Mutating a minibinder against 2-C-methyl-D-erythritol 2,4-cyclodiphosphate synthase

Target enzyme: MYRIGTGQDSHRFSKDKEKKLVLGGIEFDWFGLEAKSDGDAVIHALCNAMSSAIGGPSISRYADAMREQGIIDSKEYLKKVNEAVSERGYGVLNISISIEAKEPQIEPKVDEMKTKLSELLDVDPKEIGITATSGEGLTSVGNGDGIQVHCSVMLKKK

Starting binder, 94 residues: NGLIIGALKELERESSDPTMRRLAKKGRKAVKKHAGDEAKMKKAARQFLTDVAQEKGLDNHYDFLKGFPDFRRALKANDWKKAARILKQIIRSL

Predicted starting complex, target first:
């Protein structure tokens, strides 16, 4: 039995220009995103997709409670959502991630992101697809105001 | 590292914008206050650019912000001459 989930996340760049950008658990040499957490829009979109696939809530329902406990690392949010998926008797089959950003260039870090997500979810990196575009500057995101991520996941019954 | 103080002094003296003059003066004093502590000098120099971004409404201004990584890397490498040059280029492009 299979389940599909989709998720989205977008953030403006932070006014704190010392904040580091983290996407898919990987640090980039660019400005961080405005968020109460580390701002990992890739992990946030993935969490939304996974929770949606089991009929669960948006990531904020997980993250707000964890943040109140001092947890701002988005990898911990992903772990919590993956536990919820496993409790429903499902595992992640494959992942498709689409990133819109003007900066930074995403492609040089794609393999690192796949490796990190593979470790976090115990999924073969070949089952993780990541693409990126600036959308030819047709949106505020593509003009550099922030980053937007869409994610789709397929779950398979264990 | 006195090159950063000198760059901020140049920016303070050459700007016709009272806000920029005040921020450059504040940044120069903050960097000078931490003379002998390179990590704190670097942090104060980075804070100047953040202050400019905030007070001049440039927090999302791509052309202004795109120079910050090069400035950070120059400071991390202790290349004070390059850092001072990049700092001036960022502000003068406004």
């Amino acid at each position: 039995m299979y389940r599909i989930g989709t998720g989205q996340d977008s953030h403006r760049f932070s006014k704190d220009k010392e904040k580091k950008l983290v996407l898919g658990g990987i640090e980039f040499d660019w400005f961080g995103l405005e968020a109460k957490s580390d701002g990992d829009a890739v992990i946030h979109a993935l969490c939304n997709a996974m929770s949606s696939a089991i009929g669960g809530p948006s990531i904020s329902r997980y993250a707000d409670a964890m943040r109140e406990q001092g947890i701002i690392d988005s990898k911990e949010y992903l772990k919590k959502v993956n536990e919820a998926v496993s409790e429903r008797g499902y595992g992640v089959l494959n992942i498709s991630i689409s990133i819109e950003a003007k900066e930074p260039q995403i492609e040089p870090k794609v393999d690192e992101m796949k490796t990190k997500l593979s470790e976090l979810l115990d999924v073969d990196p070949k089952e993780i697809g990541i693409t990126a575009t600036s959308g030819e500057g047709l949106t505020s995101v593509g003009n550099g105001d922030g980053i937007q991520v869409h994610c789709s996941v397929m779950l398979k019954k264990k | 590292n006195g090159l950063i103080i000198g760059a901020l002094k140049e920016l303070e003296r050459e700007s016709s914008d009272p806000t920029m003059r005040r921020l450059a003066k504040k940044g120069r004093k903050a960097v000078k206050k931490h003379a002998g502590d390179e990590a704190k000098m670097k942090k104060a120099a980075r804070q100047f650019l953040t202050d400019v971004a905030q007070e001049k409404g440039l927090d999302n201004h791509y052309d202004f912000l795109k120079g910050f990584p090069d400035f950070r890397r120059a400071l991390k490498a202790n290349d004070w001459k390059k850092a001072a040059r990049i700092l001036k280029q960022i502000i003068r492009s406004l």

The site is mostly loops, where the target's aromatic F13, W30 and F31 lie among charged residues such as K17, E18, D29 and D145. All structures and outcomes here are computational predictions, not measurements. Each trial mutates the parent, meaning the best binder so far.

The first trial makes L65E, P69I and R72M in helix 4. The starting binder has no reliable placement on the target, so its contacts are unknown. What verdict would you give these mutations? Unfavourable; predicted binding goes down. The variant cannot be placed either, so no contacts explain the loss.

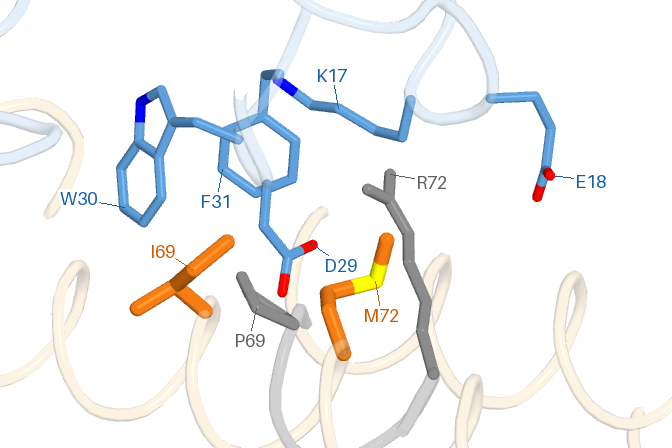
P69I and R72M near target K17, E18, D29, W30 and F31, with old side chains gray, new ones orange and target residues blue. Only one of the repeated predictions is pictured each time, with dashes for its possible hydrogen bonds; only those that persist from model to model count as bonds in the text.

Might a variant with N60D in a loop and L65F and K66V in helix 4 be expected to bind more poorly? Yes, poorer binding is expected. Its position remains uncertain, and the three effects cannot be separated.

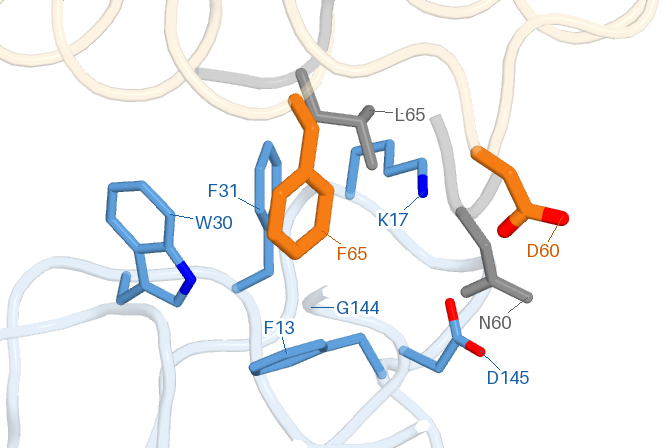
L65F and N60D with target F13, K17, W30, F31, G144 and D145.

True or false: D70N, which removes a negative charge from helix 4, would outperform the parent. False, it is predicted to underperform, again with no dependable interface to say why.

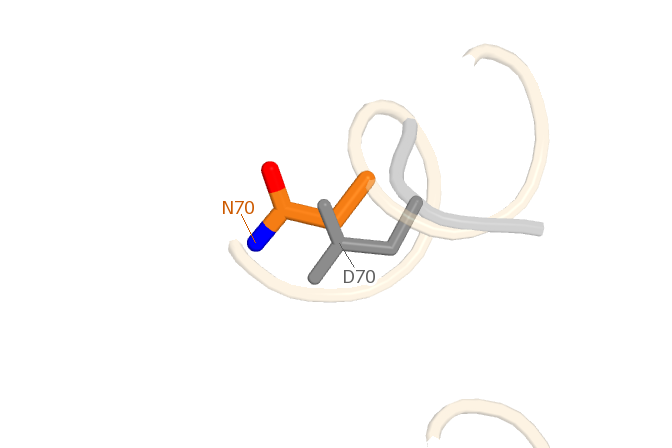
D70N, with no target residue close enough to draw.

R46K exchanges one positive side chain for another in helix 3. Is this variant a poorer binder than the parent? Yes, a poorer one in the model. How it would dock is unresolved.

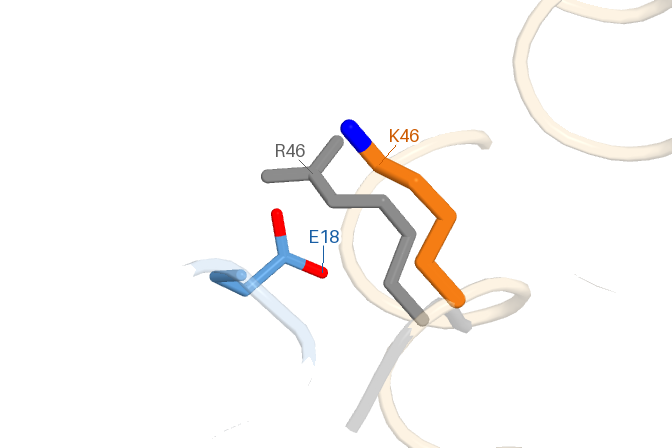
R46K with target E18.

Does combining D59A in a loop with F68Y and R73K in helix 4 strengthen the binder's hold? No, computed binding gets weaker. No trustworthy arrangement emerges, and no single mutation can be blamed.

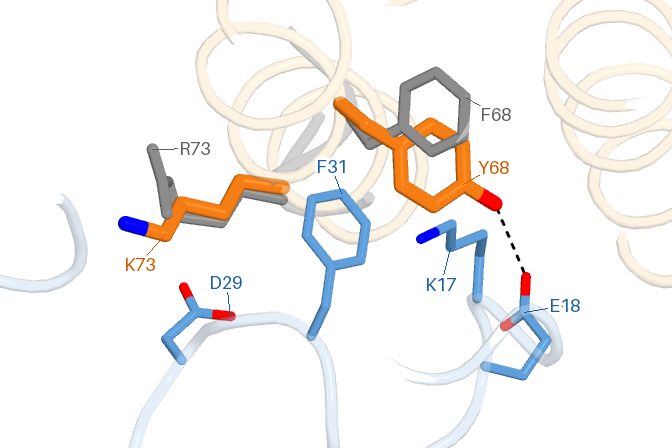
F68Y and R73K with target K17, E18, D29 and F31.

What verdict would you give R46K in helix 3 together with N60R in the loop and L65E in helix 4? Unfavourable; modelled binding falls. The placement is too doubtful to supply a reason.

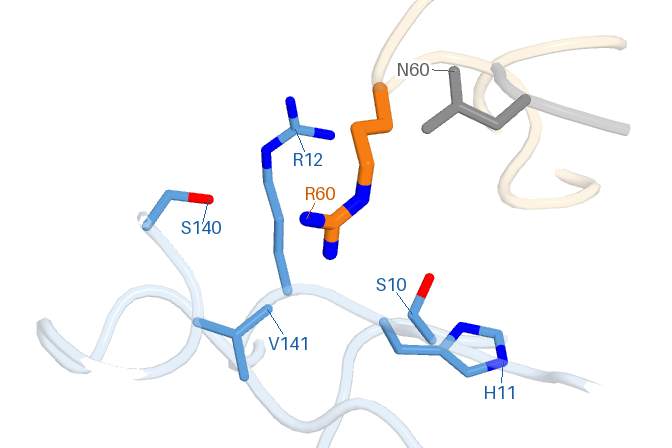
N60R, with the old binder laid onto the new pose, near target S10, H11, R12, S140 and V141.

R46A in helix 3, with L65M and R72N in helix 4, removes two positive charges. Might this variant bind more poorly? Yes, that is the prediction. Its contacts are unknown too, and the starting design remains the parent.

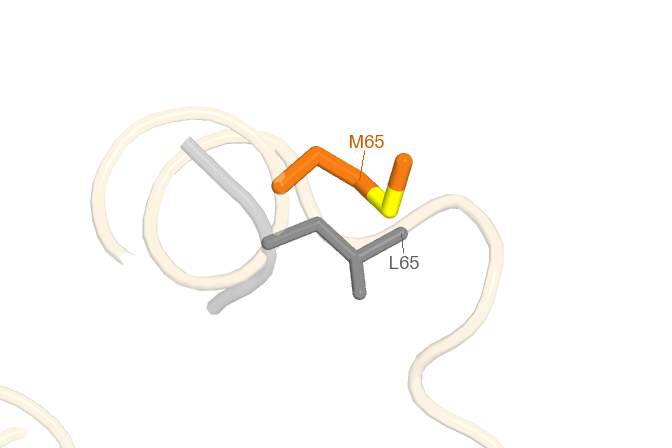
L65M, with the old binder laid onto the new pose and no target residue near enough to draw.

True or false: S16K and N60S in loops, plus P69L in helix 4, would outperform the parent. True, by a large predicted margin, and all three are carried forward. The binder now has a credible pose. Its L69 lies against target D29, W30 and F31, its S60 meets target D145, and its K16 makes no lasting contact. Replacing proline may steady the helix while offering the aromatic rings more nonpolar surface, but this trial does not isolate that mutation.

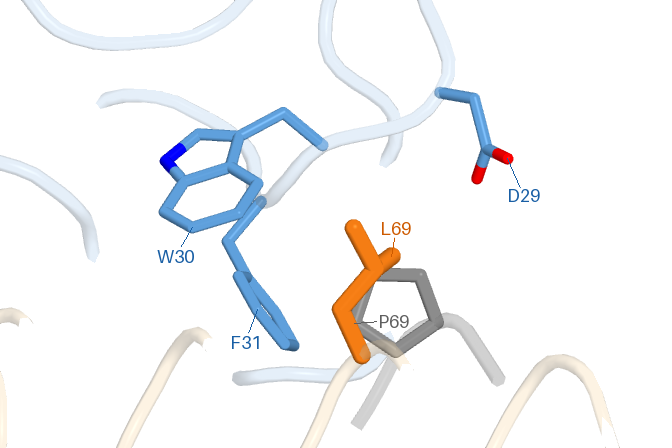
P69L with target D29, W30 and F31.

F68M replaces a helix 4 ring that rests against target K17 and F31. Is the variant a poorer binder than the new parent? Yes, it is predicted to be far poorer. M68 touches the same residues, but binder R72 trades its bonds to target D29 and W30 for ones to K17 and E18, and binder L69 loses target D29. The rigid ring probably seats the helix in a way flexible methionine cannot.

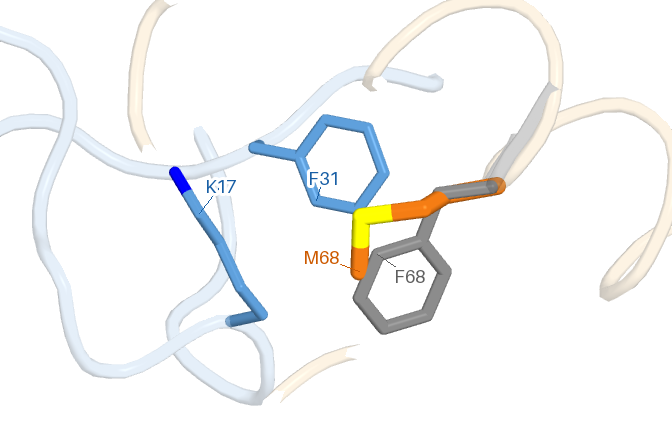
F68M with target K17 and F31.

L3R changes a helix 1 residue that has no consistent contact with the target. Does it strengthen the hold? No, predicted binding stays roughly where it was. Arginine finds no steady partner either, which likely explains the tie, and the parent is kept.

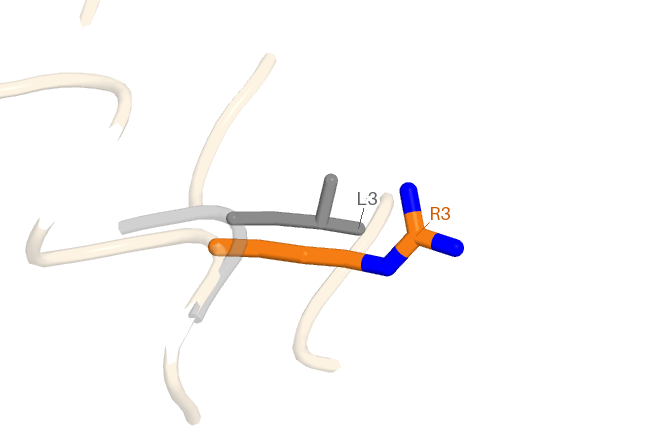
L3R, with no target residue within drawing range.

In the parent, R46 in helix 3 forms a salt bridge with target E18. In helix 4, L65 and L69 both touch target W30 and F31, and L69 also reaches target D29. How would you judge R46K, L65D and L69K together? Very unfavourable; predicted binding drops sharply, and the binder can no longer be reliably placed. Putting charges where leucines covered aromatic rings is a plausible cause, though R46K may contribute.

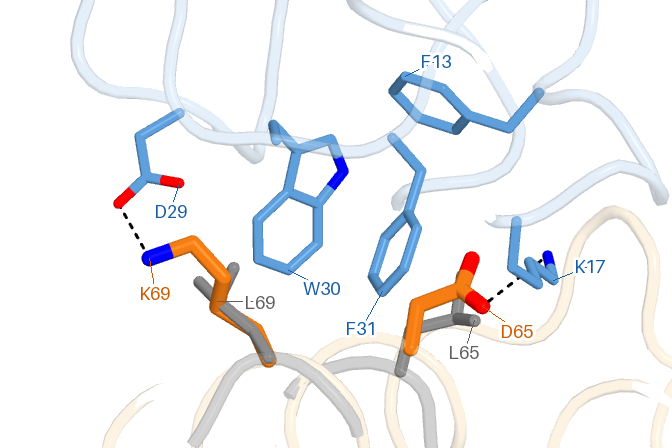
L69K and L65D with target F13, K17, D29, W30 and F31.

L65Y alone enlarges the helix 4 side chain beside target W30 and F31. Might it bind more poorly? Yes, poorer binding is expected. Tyrosine keeps both neighbours and adds target K17, while binder S60 gains a hydrogen bond to target D145. However, binder D59 loses its backbone hydrogen bond to target K17, and binder L69 leaves target F31. The bulkier ring seems to disturb the surrounding fit.

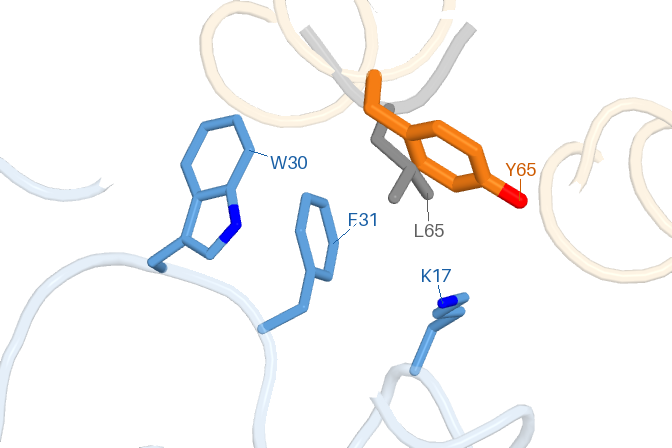
L65Y with target K17, W30 and F31.

Binder R72, in helix 4, forms a salt bridge with target D29, hydrogen bonds to the target's W30 backbone and leans on its F31. True or false: R72M would outperform the parent. False, it falls far short in the model. Methionine keeps only the F31 contact, while binder T50 loses target K17 and binder L69 loses target D29. Arginine's polar tip apparently provides anchoring that a nonpolar chain cannot.

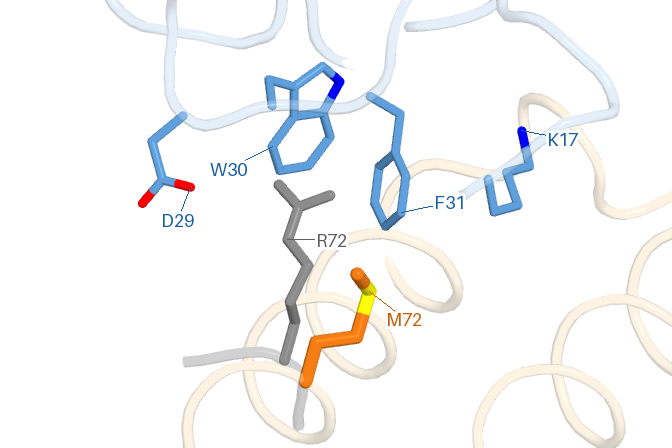
R72M with target K17, D29, W30 and F31.

Q54T shortens a helix 3 residue that only grazes target K15. Is this variant a poorer binder? No, it is predicted to be about equivalent, and the parent stays. Threonine makes no persistent contact, suggesting that the light touch contributes little.

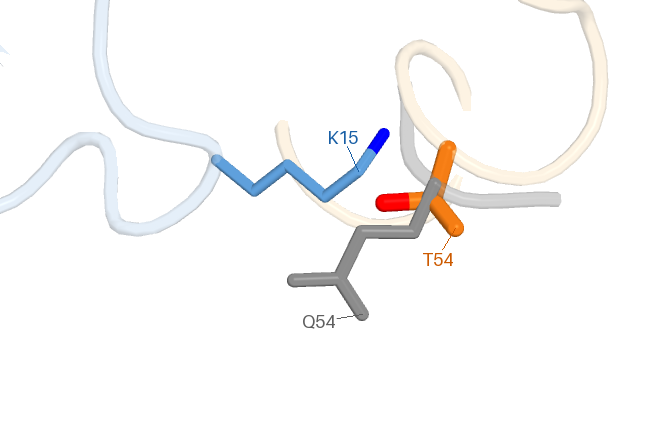
Q54T with target K15.

L69Q puts an amide in place of the helix 4 leucine lying against target D29, W30 and F31. Does it strengthen the hold? Yes, it strengthens predicted binding, and the variant becomes the parent. Q69 still touches both rings and hydrogen bonds to the side chain and backbone of target D29. Binder S60 gains hydrogen bonds to the backbones of target F13 and D145. Binder Y62 reaches target G144 but loses its hydrogen bond to target E103, and binder R72 gives up its bonds to target D29 and W30. Glutamine likely suits this mixed patch because its stem can cover the rings while its amide engages the aspartate.

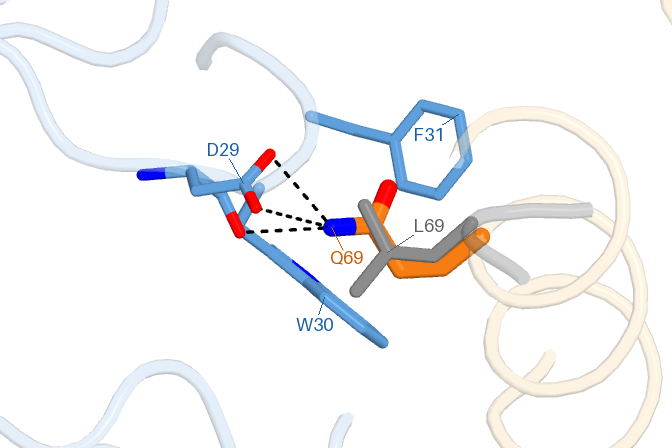
L69Q with target D29, W30 and F31.

S60N restores the original loop residue where serine now bonds to the backbones of target F13 and D145. What is your verdict? Neutral; predicted binding is about flat, and serine stays. N60 keeps the F13 bond and touches target R12, F13 and D145, while binder L65 loses target F13. Either small polar residue appears adequate, hinting that N60S was not the main source of the earlier gain.

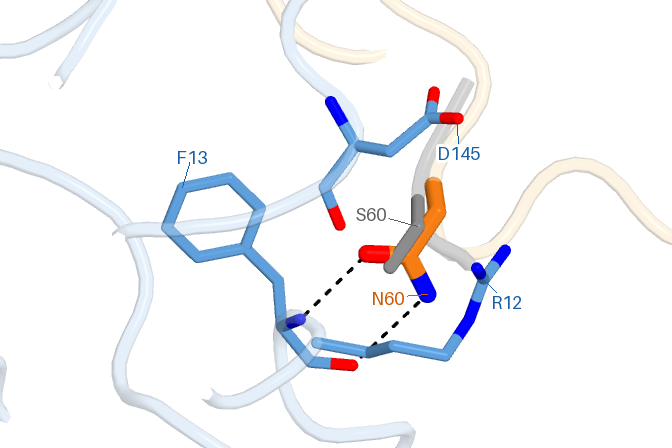
S60N with target R12, F13 and D145.

The best design carries S16K, N60S and P69Q, and is predicted to bind far better than the start, with a confidently modelled interface.

Its sequence: NGLIIGALKELERESKDPTMRRLAKKGRKAVKKHAGDEAKMKKAARQFLTDVAQEKGLDSHYDFLKGFQDFRRALKANDWKKAARILKQIIRSL

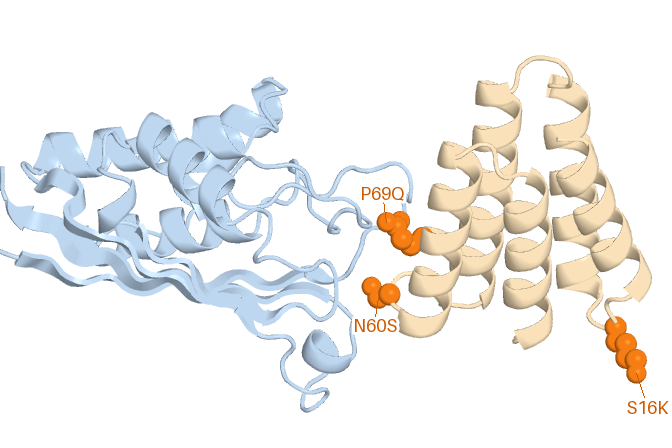
The final complex, target pale blue and binder pale orange, with side chains that differ from the start as orange spheres.

The predictions favor a binder that lays helix 4 across target W30 and F31. They prefer leucine to bulkier tyrosine at binder position 65, an aromatic ring to methionine at 68, a neutral amide that can bond to target D29 at 69, and arginine at 72, which in the final model touches target F31 and bonds to the target's K17 backbone. Binder Y62 and K66 also cover target W30.

Around that centre, the favored design has salt bridges from binder R46 to target E18 and from binder R73 to target D29. Binder T50, Q54 and D59 hold the target's K15 to K17 stretch, and serine or asparagine serves at 60. The predictions argue against losing the ring at 68 or the polar tip at 72 and, less directly, against charges at 65 and 69. The mutations tried at positions with little or no contact make little difference.